What the DUF86 domain-containing protein asks of a binder

The target is a DUF86 domain-containing protein from Bacteria candidate phyla.
Target sequence: MQRGEATIVNREVIEAHLGNIALHVAHLKSLRTRSLVEFSRDWLAFYAAERGIQIAVQNLLDIGAHILADFGDSQWDEYKQIPVELARYGVVPQEYVERAQRMAGMRNLLVHQYTEIDVDQVYEVLKNHLDDFDRFAAYVKAYLDRSPP
Starting design, the first baseline: MESELEIKKKEVEEEIEKTMEQFLETLDKYLEVMISMIIDNKEEDKEKLREYEEELEKLVEKIKKQREELKELRKKIEEEQ

Structure prediction before any mutation:
């Protein structure tokens, strides 16, 4: 088991991904002023929200994969394994893993079954799960602060 | 060995894929402008946003027609066995 701090190879890449997450989360938060009925009737807001979530989740997973590479960990085969491995190295707390796994599963649905995702599922993320991105960003920043160049 | 209807069905499916690709490309550009408006509050971005919205509307209507054509082709193929 590889526990301990890794040497961060490219902090700027991780921070660029964090910036992209923040940008898309800001857009998604701007949609919270809408009711479910209003959101359901605005096809453009729906597709933009779905795409924004997809991009934010992909950036989150890319950060995870980059950090695991810094630990020399290439044992994961599916995106859902990334949060589990991050928790094993102490990057995210164990209680966060389920939240990130749910997002990884949703990212796969968005990529492979674009037309099948339910407006209600997208709206649920808008209303109740955007803070999961903020939490991830905080965990990554804490990790970077304790692993100086 | 493929019937004429099955060949046409595949052509429409390919057209739908191409139209969806154009839609996603335009949607990504729309998102870039939308995010810029949230962060920088630029007036020029409002007009560009409207232009992308119009393009997205045209692409959605095109996909809708293509899906209806595909539905009719599937129905005809079913009737022929």
């Amino acid at each position: 088991m590889q526990r301990g701090e890794a040497t961060i190879v490219n902090r700027e890449v991780i921070e660029a991904h964090l910036g992209n997450i923040a940008l898309h989360v800001a857009h998604l938060k701007s949609l919270r002023t809408r009711s479910l009925v209003e959101f359901s009737r605005d096809w453009l807001a729906f597709y933009a929200a779905e795409r924004g979530i997809q991009i934010a989740v992909q950036n989150l997973l890319d950060i995870g994969a980059h950090i695991l590479a810094d630990f020399g960990d290439s044992q994961w085969d599916e995106y859902k394994q990334i949060p589990v491995e991050l928790a094993r190295y102490g990057v995210v707390p164990q209680e966060y893993v389920e939240r990130a796994q749910r997002m990884a599963g949703m990212r796969n649905l968005l990529v492979h079954q674009y037309t099948e995702i339910d407006v209600d599922q997208v709206y649920e993320v808008l209303k109740n799960h955007l803070d999961d991105f903020d939490r991830f960003a905080a965990y990554v920043k804490a990790y970077l602060d304790r692993s100086p160049p | 060995m493929e019937s004429e209807l099955e060949i046409k069905k595949k052509e429409v499916e390919e057209e739908i894929e191409k139209t969806m690709e154009q839609f996603l490309e335009t949607l990504d550009k729309y998102l870039e402008v939308m995010i810029s408006m949230i962060i920088d509050n630029k007036e020029e971005d409002k007009e560009k946003l409207r232009e992308y919205e119009e393009e997205l509307e045209k692409l959605v209507e095109k996909i809708k027609k293509q899906r209806e054509e595909l539905k009719e082709l599937r129905k005809k193929i079913e009737e022929e066995q």
The structures and the outcomes below alike come from a structure prediction model, and no experiment has tested them.

What happens when three side chains on the binder change shape but stay greasy? The edits are M20→I and I35→L on helix 1 and L56→F on helix 2. In the baseline, M20 only grazes the target's Y114, I35 sits against the target's L23, H24 and H27, and L56 covers its W43.
Prediction: the design is far less likely to bind, by the model. It settles on no trustworthy placement, so there are no new contacts to read. Perhaps the altered shapes fit the surface poorly, but the three edits cannot be separated.

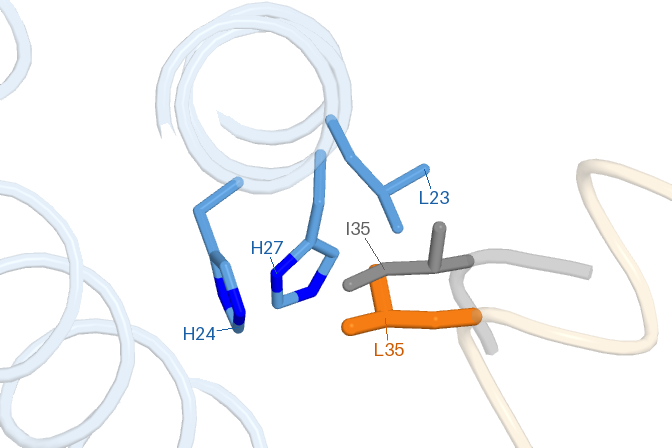
Close-up of I35→L, with the old side chain in gray, the new one in orange and the target's L23, H24 and H27 in blue. Each close-up shows one of several predicted models, with close polar atoms joined by dashes; the description keeps to bonds found in a majority of the models.

The starting design is still the baseline. What if L31→M on helix 1 joins L56→F, E57→R and V60→I on helix 2? L31 rests on the target's A48 and R51, while L56, E57 and V60 all lie against its W43.
Prediction: this set is computed to be strongly unfavorable. Yet M31 keeps A48 and R51 and adds H27, F56 adds L44 to W43, and I60 adds Y47. Only R57 loses ground, merely brushing W43. The contacts gained don't explain the drop; one possible factor is the switch from negative to positive charge at 57.

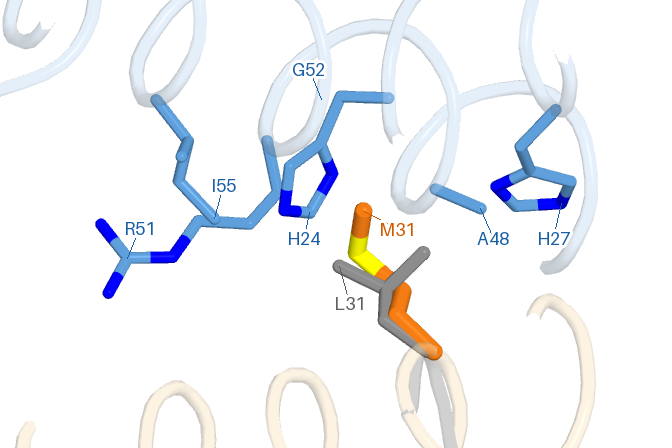
Close-up of L31→M beside the target's H24, H27, A48, R51, G52 and I55.

Does the same baseline tolerate a change of length, charge and bulk at once? The edits are D28→E on helix 1 and E53→R, L56→A and R67→Y on helix 2. D28 forms a salt bridge with the target's R51, E53 touches its L44, L56 covers W43, and R67 has slight contact with T115.
Prediction: far less likely to bind, by the model, with no placement it trusts. A likely contributor is L56→A, since alanine is much smaller and can cover less of W43, though the other edits may matter as much.

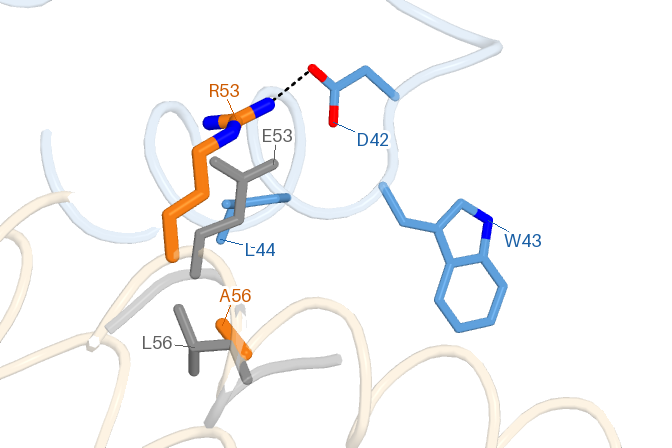
Close-up of E53→R and L56→A near the target's D42, W43 and L44.

Now consider polar groups in greasy places, again on the starting design. The edits are L24→N and L27→D on helix 1, with L56→M and R67→A on helix 2. L24 lies on the target's Y114, L27 on Y47, A48 and R51, and L56 on W43, while R67 just reaches T115. What follows?
Prediction: the combination is computed to be highly unfavorable, and no reliable pose emerges. L27→D plausibly hurts, because a charged side chain replaces a greasy one beside Y47 and A48, even with R51 nearby.

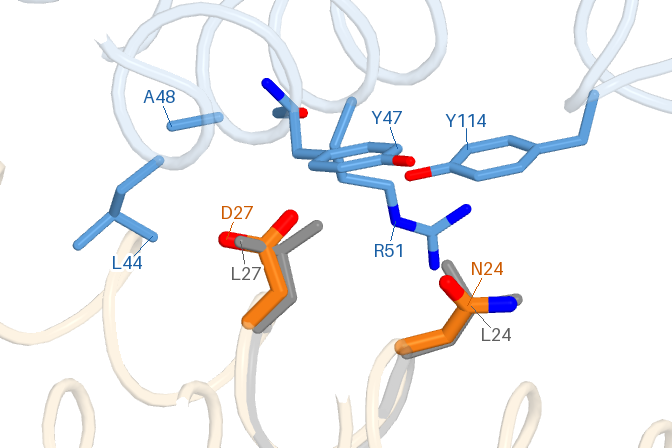
Close-up of L24→N and L27→D, laid onto the earlier design's pose, with the target's L44, Y47, A48, R51 and Y114.

What if the edits are M20→K and I38→L on helix 1, and E53→A and R67→D on helix 2? In the unchanged baseline, M20 barely meets the target's Y114, I38 lies on H27, E53 on L44, and R67 lightly meets T115.
Prediction: the design is about as likely to bind as the baseline, by the model, and the baseline stays. K20 now rests on Y114, L38 keeps H27, and L24 picks up R51. A53 has only faint contact with W43 and L44, and D67 has no steady contact. The gains and losses may simply offset each other.

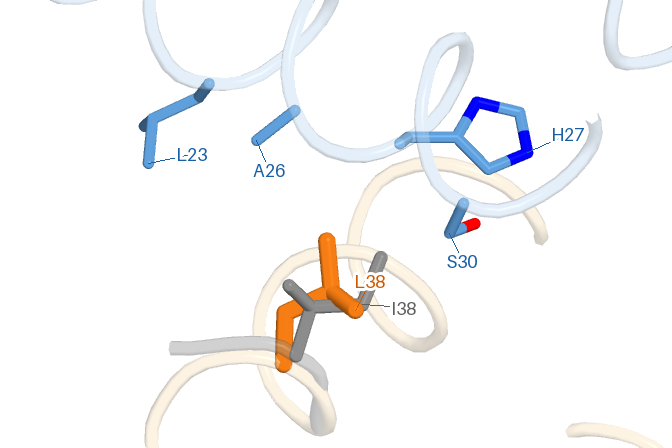
Close-up of I38→L beside the target's L23, A26, H27 and S30.

Would large aromatic rings grip the starting design's site harder? The edits are L27→W and I35→W on helix 1, and E53→Y and R67→S on helix 2. L27 covers the target's Y47, A48 and R51; I35 covers L23, H24 and H27; E53 touches L44; R67 makes marginal contact with T115.
Prediction: far less likely to bind, by the model, which finds no dependable pose. Two tryptophans may be too bulky for spaces that leucine and isoleucine fill, though this set cannot show which edit does the harm.

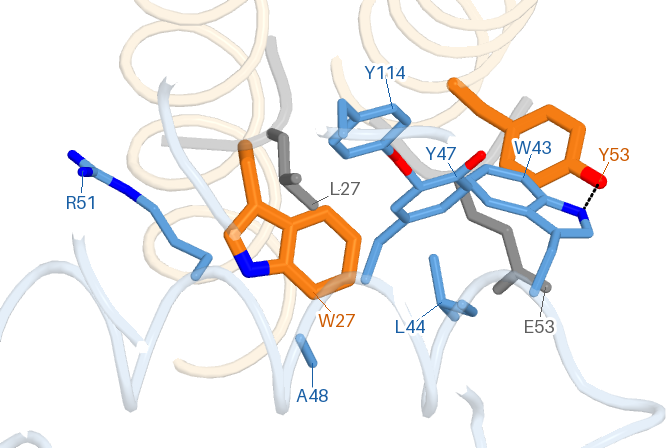
Close-up of L27→W and E53→Y near the target's W43, L44, Y47, A48, R51 and Y114.

Next, can the baseline's interface be made greasier? L31→F on helix 1 comes with E53→L, E57→I and V60→I on helix 2. L31 rests on the target's A48 and R51, E53 on L44, and both E57 and V60 on W43.
Prediction: the change is computed to be severely unfavorable, and the binder's position is left unresolved. One inference is that losing two negative charges, at 53 and 57, costs more than the added grease returns.

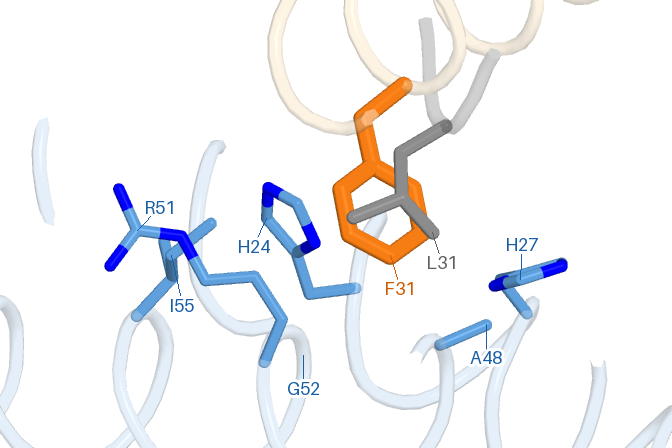
Close-up of L31→F beside the target's H24, H27, A48, R51, G52 and I55.

What about L31→I, M34→E and I38→L on helix 1, with R67→D on helix 2? Here L31 touches the target's A48 and R51, M34 touches nothing steadily, I38 lies on H27, and R67 skims T115.
Prediction: the design is more likely to bind, by the model, so all four edits carry forward into a new baseline. I31 adds H27 to A48 and R51, E34 hydrogen-bonds to H27, and L38 adds S30. L24 trades Y114 for L110, I39 lets go of L23, and D67 has no steady contact. The polar partner for H27 is a plausible source of the gain, but no edit is tested alone.

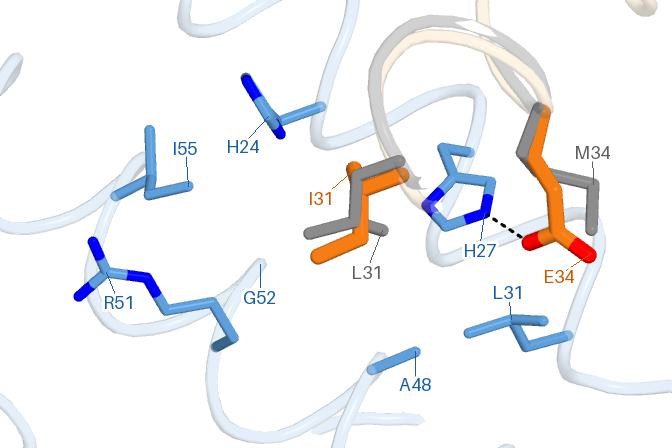
Close-up of L31→I and M34→E beside the target's H24, H27, L31, A48, R51, G52 and I55.

From this new baseline, what does trimming do? The edits are I31→A on helix 1 and E53→F, I63→S and K71→S on helix 2. I31 lies against the target's H27, A48 and R51, and E53 against L44; I63 and K71 have no steady contact.
Prediction: far less likely to bind, by the model, with no pose it can support. Alanine at 31 is probably too small to fill the space isoleucine occupies, although F53 and the two serines may share the blame.

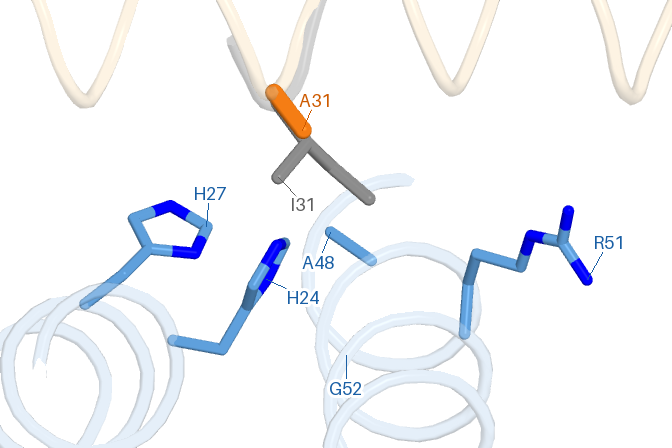
Close-up of I31→A, laid onto the earlier design's pose, with the target's H24, H27, A48, R51 and G52.

Can an aromatic ring be moved from one part of the interface to another? With the same baseline, F23→L and Y30→M on helix 1 remove two rings, and D67→Y on helix 2 adds one. F23 covers the target's Y47, Y30 covers L44, and D67 has no steady partner.
Prediction: the exchange is computed to be unfavorable. Y67 does reach T115, L56 gains L44, and V60 gains Y47. But L23 loses steady contact, and M30 only brushes L44 and A48. The lost aromatic surface near Y47 and L44 likely outweighs the gains.

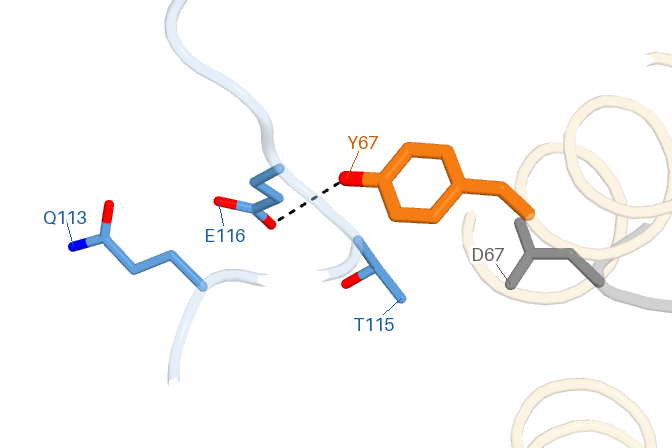
Close-up of D67→Y beside the target's Q113, T115 and E116.

What if charge goes in at one place and comes out at another? The edits are L27→E and E34→T on helix 1, and L56→Y and E57→D on helix 2. In the baseline, L27 covers the target's Y47, A48 and R51, E34 hydrogen-bonds to H27, and L56 and E57 lie on W43.
Prediction: this is far less likely to bind, by the model, and no pose stands out. As with aspartate, a charged glutamate at 27 probably sits badly beside Y47 and A48, but the other edits remain suspects.

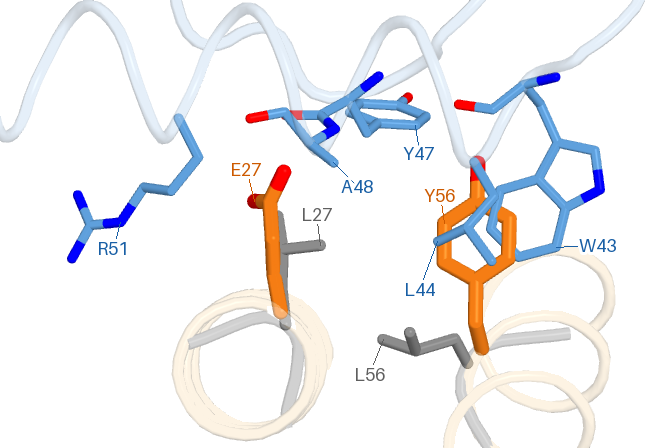
Close-up of L27→E and L56→Y, laid onto the earlier design's pose, with the target's W43, L44, Y47, A48 and R51.

What can edits on the margins of the interface do? L49→A, K58→P and K64→R are all on helix 2. L49 and K58 have no steady contact with the target, and K64 has a slight one with Y114.
Prediction: the set is computed to be favorable, and all three edits join the baseline. A49 and P58 still touch nothing steadily, R64 now grazes W43, and I39 regains L23. These small shifts don't explain the gain, and proline is usually a poor fit inside a helix, so the cause stays open.

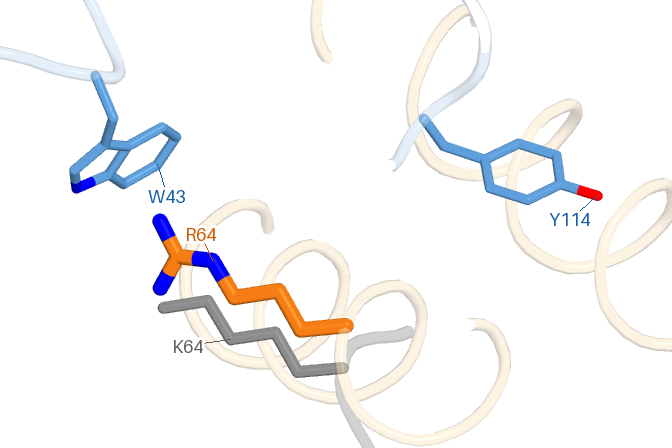
Close-up of K64→R beside the target's W43 and Y114.

How does this newer baseline take L27→M on helix 1 with L56→S and I63→N on helix 2? L27 covers the target's Y47, A48 and R51, L56 covers W43, and I63 now lies on Y114.
Prediction: the design is less likely to bind, by the model. M27 keeps all three partners and S56 still meets W43, but N63 swaps Y114 for a faint touch on T115. F23 gains Y114, Y30 gains A48 and E53 gains W43, while L38 drops A26. The likely cost is greasy surface lost at 56 and 63.

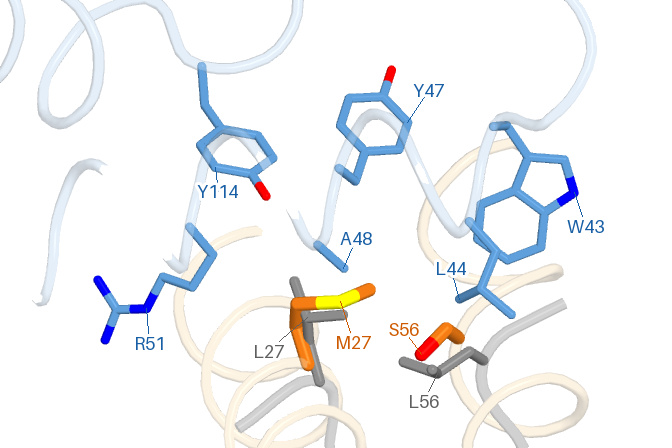
Close-up of L27→M and L56→S near the target's W43, L44, Y47, A48, R51 and Y114.

Suppose the baseline takes F23→Y, I35→E and L38→I on helix 1, and E53→I on helix 2. F23 lies on the target's Y47, I35 on L23, H24 and H27, L38 on A26 and S30, and E53 on L44. Does it hold?
Prediction: the edits are computed to be very unfavorable together, and the pose is no longer credible. I35→E may weigh most, since it puts a charge where a greasy side chain meets L23.

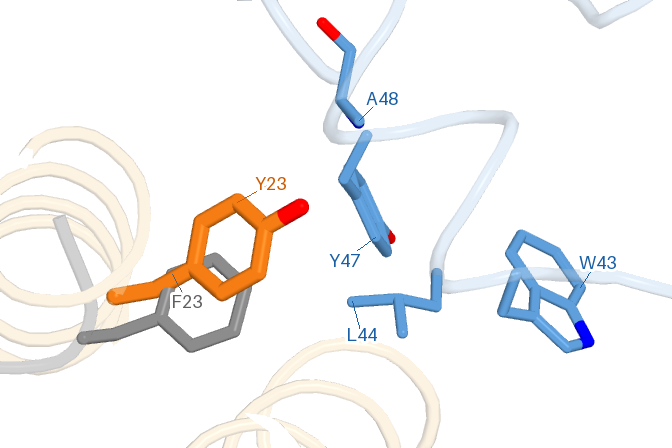
Close-up of F23→Y beside the target's W43, L44, Y47 and A48.

What of E13→M on helix 1 with E47→Q and V60→I on helix 2? E13 and E47 have no steady contact with the target, and V60 covers its W43.
Prediction: the design is neither more nor less likely to bind, by the model, so the baseline stands. M13 and Q47 remain without steady contact. I60 keeps W43 and adds Y47, while I39 loses L23. Isoleucine is only slightly larger than valine, which may be why it is accepted here.

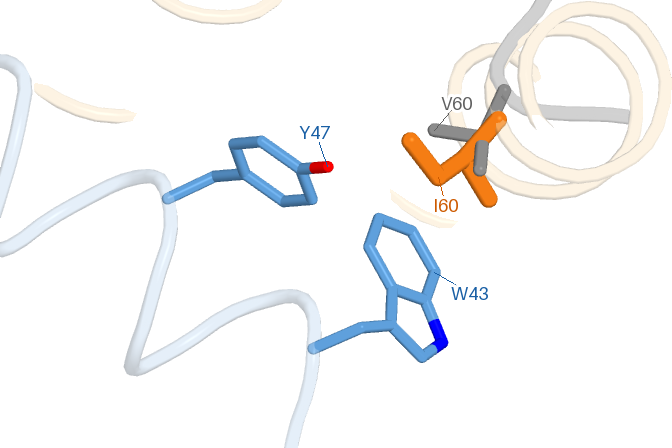
Close-up of V60→I beside the target's W43 and Y47.

Can new polar contacts make up for lost greasy ones? On the same baseline, the edits are M20→W, I31→T and I35→R on helix 1 and E57→M on helix 2. M20 lies on the target's Y114, I31 on H27, A48 and R51, I35 on L23, H24 and H27, and E57 on W43.
Prediction: far less likely to bind, by the model, which puts the binder in a different pose. There W20 hydrogen-bonds to H24 and covers Y47, R51 and I55. T31 hydrogen-bonds to R34, R35 pairs with the target's E38 and bonds to the backbone of T33, and M57 stays on W43. Losing isoleucine at both 31 and 35 probably undermines the original fit.

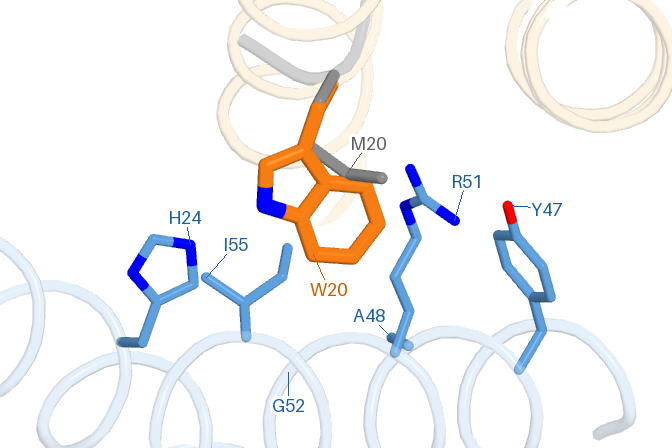
Close-up of M20→W, with the old binder laid onto the new pose, beside the target's H24, Y47, A48, R51, G52 and I55.

Finally, what do E13→M and M20→K on helix 1 do alongside K46→R on helix 2? M20 lies on the target's Y114, while E13 and K46 have no steady contact.
Prediction: the result is computed to be neutral, and the baseline is kept. K20 still covers Y114, M13 and R46 stay without steady contact, and I39 loses L23. Lysine's long carbon chain may let it stand in for methionine here.

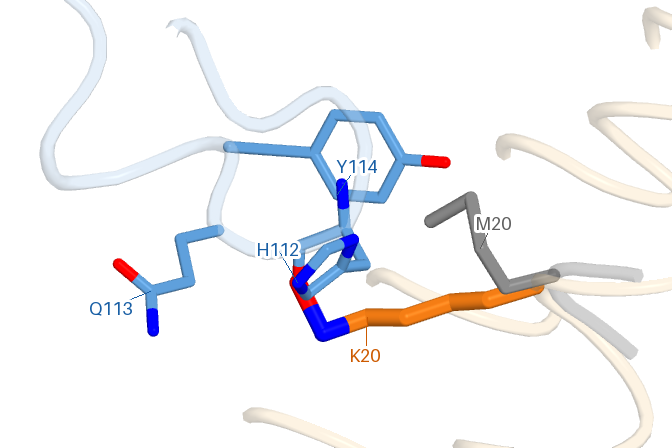
Close-up of M20→K beside the target's H112, Q113 and Y114.

The overall best is therefore the baseline carrying L31→I, M34→E, I38→L, L49→A, K58→P, K64→R and R67→D, computed to be far more favorable than the starting design.
Final sequence: MESELEIKKKEVEEEIEKTMEQFLETLDKYIEVEISMLIDNKEEDKEKAREYEEELEPLVEKIRKQDEELKELRKKIEEEQ

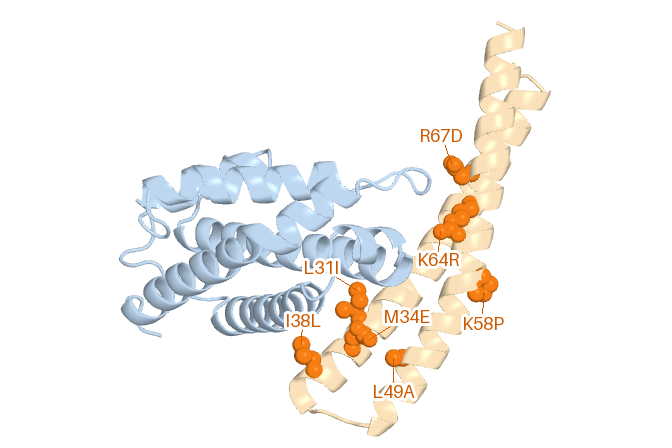
The whole final complex, with the target in pale blue, the binder in pale orange and the side chains that differ from the start as orange spheres.

What, then, does this target want from a binder? The predictions favor a greasy stripe on helix 1: L27 over the target's Y47 and A48, I31 over H27 and A48, and I35 over L23, H24 and H27. Every set that changes 27 or 35 does worse. At 31, isoleucine belongs to a set that gains, while methionine, phenylalanine, alanine and threonine all appear in sets that fall far behind. F23 and Y30 add aromatic cover over Y47 and L44.

Around that stripe, the model favors acids facing basic or polar partners: D28 with R51, and E34 with H27. On helix 2, L56 and V60 cover W43. Every set that replaces L56 loses, whereas V60→I is tolerated in one set. E57 also lies on W43, and no set that changes it holds level.

Other places look more forgiving. Position 20 accepts lysine against Y114, 38 accepts leucine, 53 accepts alanine in one set, and 67 accepts aspartate. What the predictions advise against is charge at 27 or 35, tryptophan in the greasy stripe, and bulky replacements for E53. Because the edits always come in groups, each of these lessons is a lead to test singly, not a settled rule.